# Fitting a nanobody to ribosomal protein S24e

The surface covered by this nanobody lay where a strand near the target's amino terminus ran alongside a helix, presenting a mixture of aromatic, aliphatic and polar side chains. The target was the 30S ribosomal protein S24e from Methanomicrobiaceae, a component of the small ribosomal subunit.

Target sequence: MTTIDINFTKYEESVEMKRKDIEFTLNFEGAIPARKDILDEISLCYGAPQELVALDKLRTVRGKKQANGKARIYPDSQTMKRCEKKPRK

Starting nanobody: EVKLVESGGGLVQPGGSLRLSCAASGFPVSAALVGWYRQTPGKQRDLVADINIPGGTYYGDSVKGRFTISRDNTKNTVYLQMNSLKPEDTAVYYCARANRRGGIDYNYWGQGTQVTVSS

Predicted complex (target, then binder):
Amino acid sequence: MTTIDINFTKYEESVEMKRKDIEFTLNFEGAIPARKDILDEISLCYGAPQELVALDKLRTVRGKKQANGKARIYPDSQTMKRCEKKPRK
Amino acid sequence: EVKLVESGGGLVQPGGSLRLSCAASGFPVSAALVGWYRQTPGKQRDLVADINIPGGTYYGDSVKGRFTISRDNTKNTVYLQMNSLKPEDTAVYYCARANRRGGIDYNYWGQGTQVTVSS
């Protein structure tokens, strides 16, 4: 099992949106951790189902085995569907 | 550098109480999943209790109602209050910042503190 080296750097709660906005860094020595593994760790650390976590595309740091990430955690799927943008065509 | 230092272990009679402390440095305890694990010889480390970033707590079935995990963010310390101790609670107790519940690689562990419950 690949262990994720993830450090959570920001945590904000939006009372109006009823969501949690988080930021984190990943450190890796091989391949970038799979999206599923990142979601598992967020779910564990914040006590939220994976399906309620919207994880943005990671931003790699030039010249380093490091990436920055952002995610939003929703209270329910209805709120998540309302707030997340649909994919563009 | 991430460091975790446990204290508060010792010898106690059945029915007694102990409070374990985990002093953390190198990260805020409020920004990680921090927990207590215990291990008896020849067995894997078992999760006893943890506290997540929002402050939610989890307890193993064998310790619910007897143990309480808490944290003091101003002292950057996580505590385990252990009441109604039983001989079965005898183990080395470790404080950990784990990326996954039960993970071992790239987890940060303290050195452990011995808790012995015996007459």

All structures and outcomes here were computed rather than measured, so they remain plausible but untested predictions. Residues are numbered sequentially along each chain, not by an antibody scheme.

At the start, all three binding loops met the target: CDR1 lay against the helix, CDR2 bridged helix and strand, and CDR3 made hydrogen bonds to both. Each round introduced one mutation into the working design, the best variant up to that point, and was judged against it.

## Round 1: A31E

Ala31 in CDR1, which only grazed the target's Phe8, became glutamate. The variant was predicted to bind far worse and was set aside. It could not be placed reliably on the target, possibly because a carboxylate is costly to strip of water beside an aromatic ring.

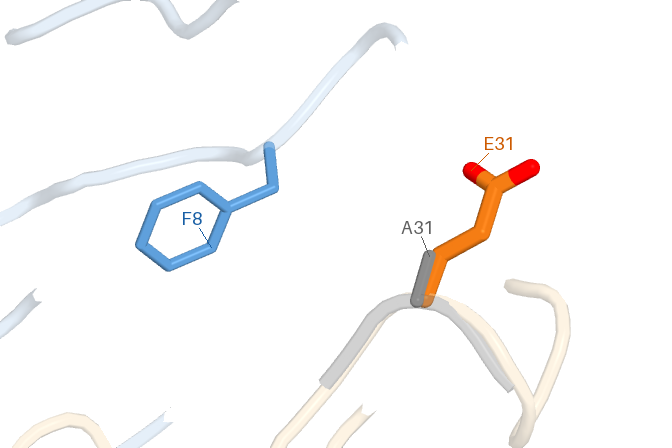
A31E beside Phe8, with the old side chain in gray, the new one in orange and the target in blue. Only one of the repeated predictions is pictured each time, with dashes for its possible hydrogen bonds; the text follows the consensus of the predictions, so the two can differ.

## Round 2: A31L

The same alanine, with its marginal contact to Phe8, was changed to leucine. Predicted affinity was much higher, and A31L entered the working design. Leu31 packed against the target's Thr9, suggesting that the longer nonpolar side chain filled space along the strand that a methyl group could not reach.

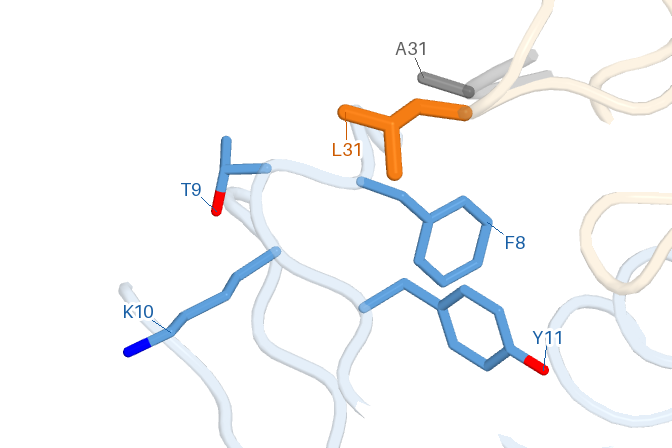
A31L with target residues Phe8, Thr9, Lys10 and Tyr11.

## Round 3: L33Y

Leu33 in CDR1 rested on Leu44 and Cys45 of the target helix and was replaced by tyrosine. The modelled interface deteriorated sharply, so leucine stayed. No dependable binding mode emerged; the long, rigid phenol side chain may have been too large to lie against the helix.

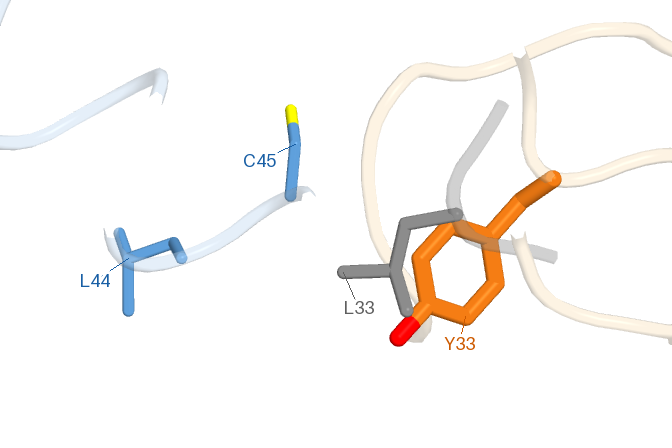
L33Y with the target's Leu44 and Cys45.

## Round 4: L33S

Serine was next substituted for Leu33 over the same two helix residues. The mutation was computed to be unfavorable, though less so than tyrosine, and was dropped. Ser33 kept the contact with Cys45 but lost Leu44, so it probably fitted the space while burying too little nonpolar surface.

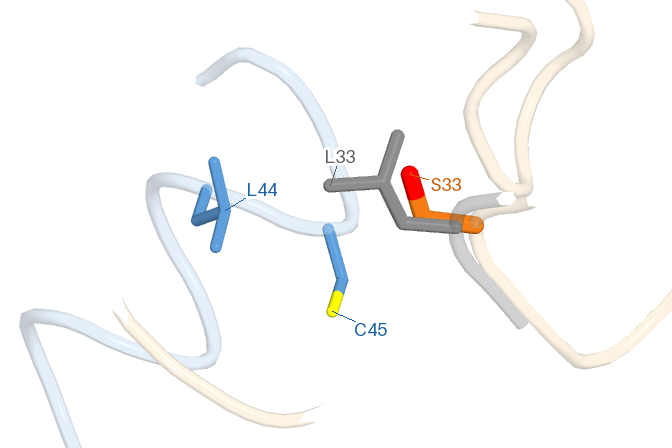
L33S with the target's Leu44 and Cys45.

## Round 5: R101N

Arg101 in CDR3, which leaned on the target's Leu44, became asparagine. Predicted affinity was essentially unchanged, and the working design kept arginine. Asn101 made a hydrogen bond to the backbone of the target's Thr2, apparently exchanging one modest contact for another of similar worth.

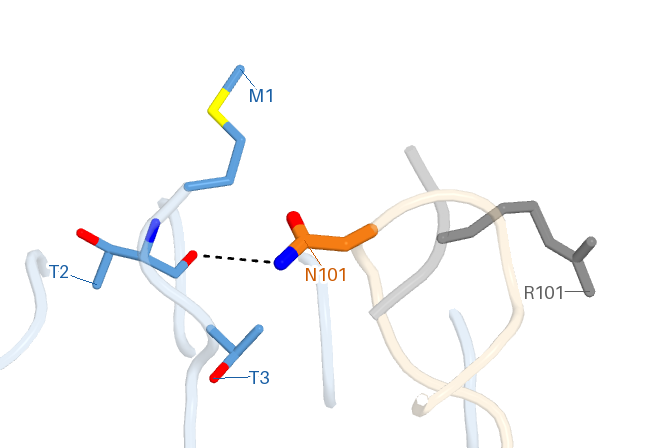
R101N near target residues Met1, Thr2 and Thr3, with the old binder superimposed on the new pose.

## Round 6: L31D

Leu31, seated against the target's Thr9, was changed to aspartate. This was predicted to diminish binding severely and was not kept. The complex had no trustworthy geometry. Aspartate resembles leucine in its branching, so the result, like that for glutamate, pointed to negative charge as a likely liability here.

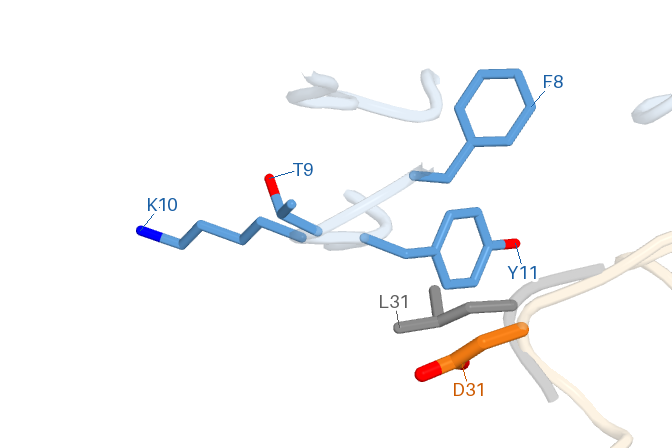
L31D beside the target segment from Phe8 to Tyr11.

## Round 7: L31W

Tryptophan took the place of Leu31 at its contact with Thr9. Predicted affinity was far lower, and leucine was retained. The nanobody's placement became uncertain. Since the indole ring is largely nonpolar, its bulk or shape was the more probable difficulty.

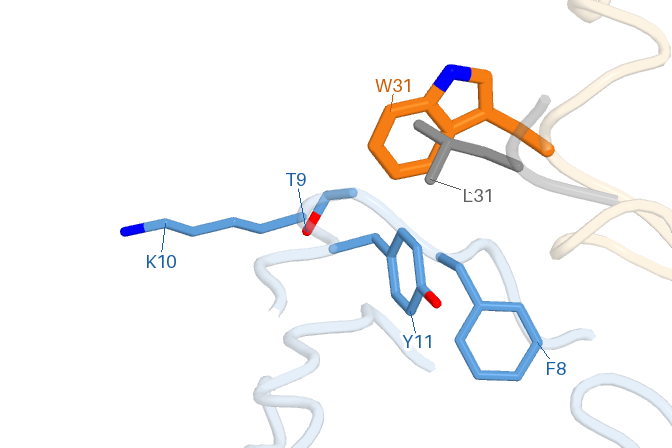
L31W with target residues Phe8, Thr9, Lys10 and Tyr11.

## Round 8: R97T

Arg97 in CDR3, hydrogen-bonded to the target's Asn7, was shortened to threonine. The mutation was computed to be about neutral and was not adopted. Thr97 had no persistent contact with the target, implying that the original bond added little, as often happens when water can satisfy both partners.

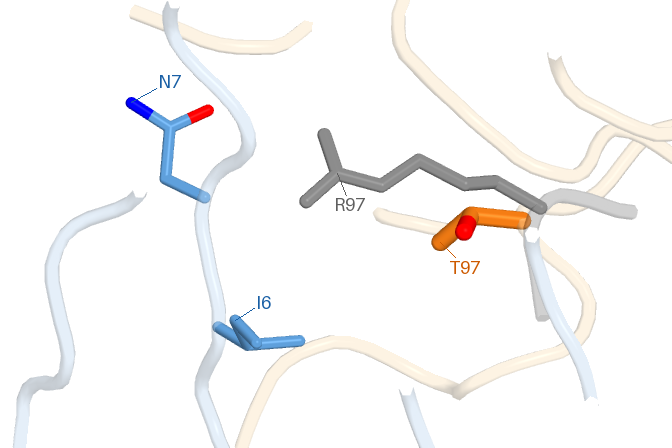
R97T with the target's Ile6 and Asn7.

## Round 9: N52W

Asn52 in CDR2 lightly brushed the target from Leu44 to Gly47, at the end of the helix, and was mutated to tryptophan. The variant was predicted to bind much worse and was discarded. No reliable complex was obtained. The light contacts of asparagine may have marked a narrow gap with no room for a double ring.

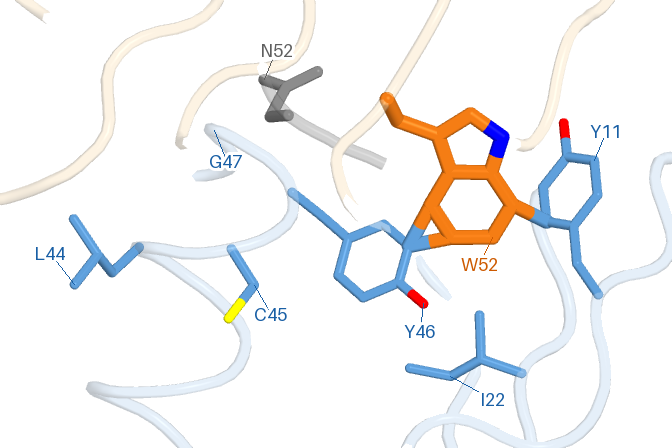
N52W among target residues Tyr11, Ile22 and Leu44 to Gly47.

## Round 10: I53D

Ile53 in CDR2 nestled among the target's Phe8, Tyr11, Cys45 and Tyr46, and its backbone was hydrogen-bonded to that of Cys45. Replacing it with aspartate was computed to be strongly unfavorable, so isoleucine remained. The variant had no well-defined position on the target. A charge in this aromatic cluster would probably forfeit both hydrophobic packing and its own hydration.

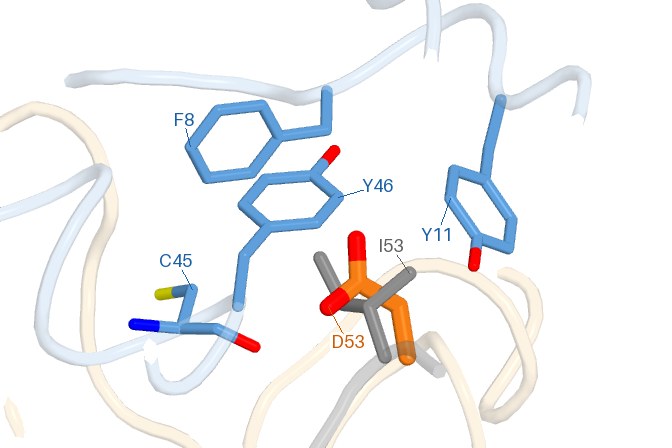
I53D overlaid on the earlier design's pose, with the target's Phe8, Tyr11, Cys45 and Tyr46.

## Round 11: P54F

The neighboring Pro54, which lay against the target's Tyr11 and Tyr46, became phenylalanine. The modelled interface deteriorated greatly, and proline was kept. New contacts could not be assigned with confidence. Proline both stacks compactly on aromatic rings and restrains a loop, and the loss of either property could have mattered.

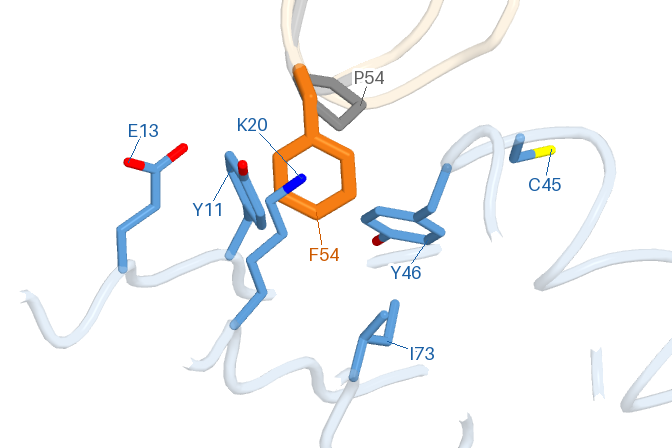
P54F overlaid on the earlier design's pose, with target residues including Tyr11, Lys20 and Tyr46.

## Round 12: L31Q

Leu31, the partner of the target's Thr9, was exchanged for glutamine. Predicted affinity was much lower, and the working design stood. Gln31 merely skimmed Phe8, as alanine had, and the packing on Thr9 was gone. Even an uncharged polar group therefore seemed a poor substitute for leucine's hydrocarbon tip.

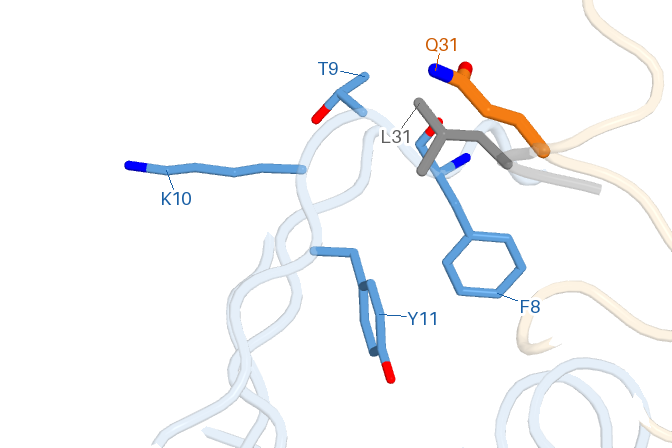
L31Q beside the target segment from Phe8 to Tyr11.

## Round 13: A98I

Ala98 in CDR3, in faint contact with Glu41 and Cys45 of the target helix, was enlarged to isoleucine. This was predicted to boost binding, and A98I joined A31L in the working design. Ile98 also reached Leu44, although all its contacts stayed light, and the nanobody's Tyr106 regained the packing on the target's Thr3 seen at the start. Extra nonpolar coverage or a shift of the loop may have helped, but the contacts did not clearly explain the gain.

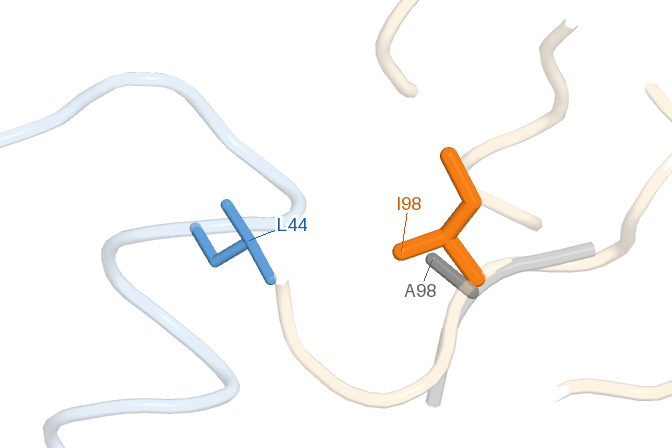
A98I with the target's Leu44.

## Round 14: R101I

Arg101, by now only just touching the target's Leu44, was replaced by isoleucine. The modelled interface improved, and R101I was carried forward with A31L and A98I. Ile101 occupied a different patch of the target, formed by Ile4, Asp5, Ile6 and Pro33.

Other contacts shifted with it. The nanobody's Asn99 regained a hydrogen bond to the backbone of Ile4, its Tyr106 moved from Thr3 to Ile4, and its Tyr108 settled against Asp5, while its Pro54 lost a contact with Lys20. Because asparagine at position 101 had made no difference, the benefit probably came from nonpolar packing and the accompanying rearrangement, more than from removing a charge.

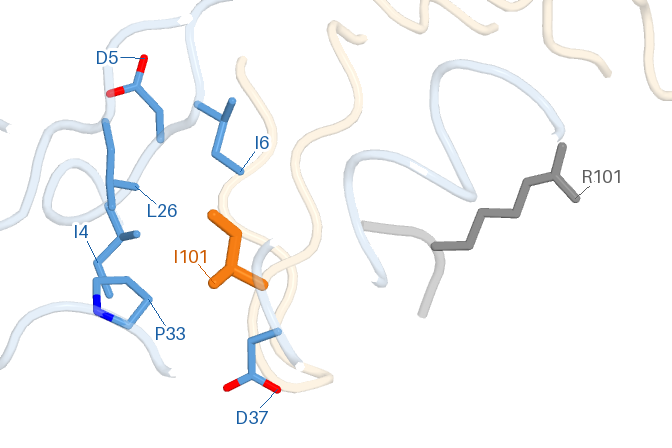
R101I with target residues including Ile4, Asp5, Ile6 and Pro33, the old binder superimposed on the new pose.

## Round 15: L31W

Leu31 now contacted both Phe8 and Thr9 of the target, and tryptophan was tried in this new background. The variant was predicted to bind worse, less drastically than in round 7, and leucine stayed. Trp31 covered Phe8, Thr9 and Lys10, but the nanobody's Ile53 lost the target's Tyr11 and its Ile101 lost Ile6. The large ring apparently won local contact by disturbing the fit of the other two loops.

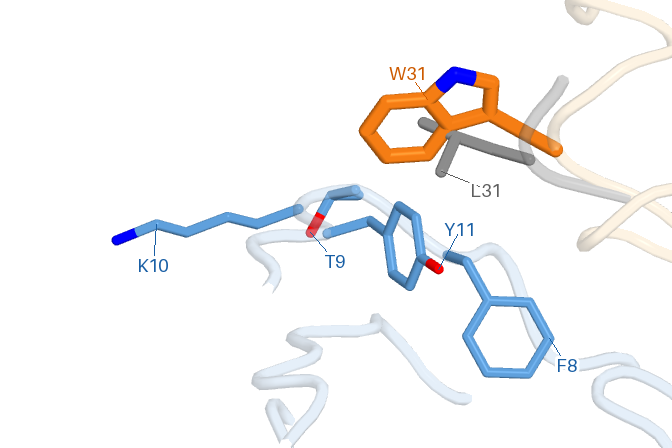
L31W with the target's Phe8, Thr9, Lys10 and Tyr11.

## Round 16: P54E

Pro54, still against the target's Tyr11 and Tyr46, was changed to glutamate. The mutation was computed to be highly unfavorable and was rejected. No credible arrangement of the complex resulted. With an aromatic and an acidic replacement both faring badly, proline's compact shape or backbone restraint seemed more important than nonpolar character alone.

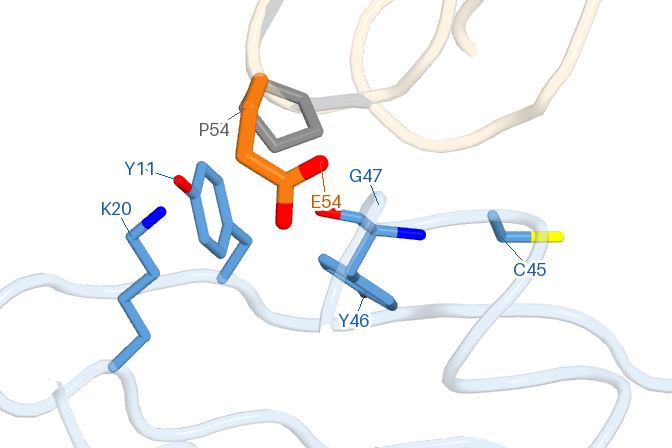
P54E overlaid on the earlier design's pose, with target residues including Tyr11, Lys20 and Tyr46.

## Round 17: R100Y

Arg100 in CDR3, whose backbone formed a hydrogen bond to the target's Glu41, became tyrosine. The change was predicted to diminish binding greatly, and arginine was retained. The variant's binding mode was unresolved. A backbone bond alone did not explain this sensitivity; arginine's charge may have complemented the nearby acid, or the ring may have crowded the helix.

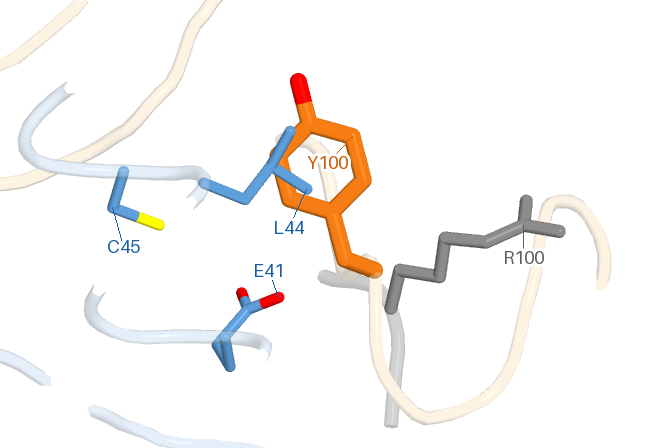
R100Y overlaid on the earlier design's pose, with the target's Glu41, Leu44 and Cys45.

## Round 18: Y108H

Tyr108 in CDR3, which both packed against and hydrogen-bonded to the target's Asp5, was mutated to histidine. Predicted affinity held about level, and tyrosine stayed. His108 preserved the hydrogen bond, but neither it nor Ile101 packed against Asp5 any longer, suggesting that this packing contributed little.

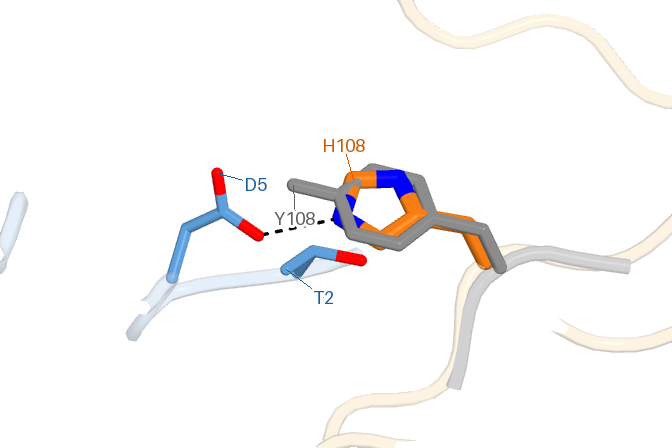
Y108H with the target's Thr2 and Asp5.

## The resulting design

The best design overall combined A31L, A98I and R101I. It was predicted to bind far better than the starting nanobody, and its interface was modelled with confidence.

Final sequence: EVKLVESGGGLVQPGGSLRLSCAASGFPVSLALVGWYRQTPGKQRDLVADINIPGGTYYGDSVKGRFTISRDNTKNTVYLQMNSLKPEDTAVYYCARINRIGGIDYNYWGQGTQVTVSS

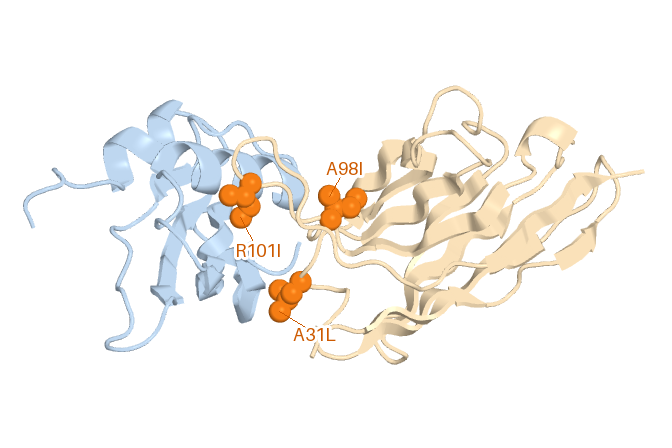
The final complex, with the target in pale blue, the nanobody in pale orange and the side chains introduced by A31L, A98I and R101I as orange spheres.

## What this target wants from a binder

The predictions favored medium-sized nonpolar side chains spread across the target's strand and helix. In CDR1, these were leucine at 31 against Phe8 and Thr9, and leucine at 33 against Leu44 and Cys45. In CDR2, they were isoleucine at 53 within the aromatic cluster, with its backbone bonded to Cys45, and proline at 54 against Tyr11 and Tyr46. In CDR3, the predictions preferred isoleucine at 98 near the helix and at 101 on the patch around Ile4, Ile6 and Pro33.

Among the nanobody's polar residues, Asn52 and Arg100 were best left in place, although each was compared with only one aromatic replacement. Positions 97 and 108 each tolerated the one substitution tried, despite their hydrogen bonds to the target strand.

The predictions argued against acidic side chains at nanobody positions 31, 53 and 54, small or polar ones at 31 and 33, and the bulky aromatics tried at 31, 33, 52, 54 and 100. On this surface, computed binding appeared to depend on nonpolar groups large enough to reach the target and small enough to leave neighboring contacts intact.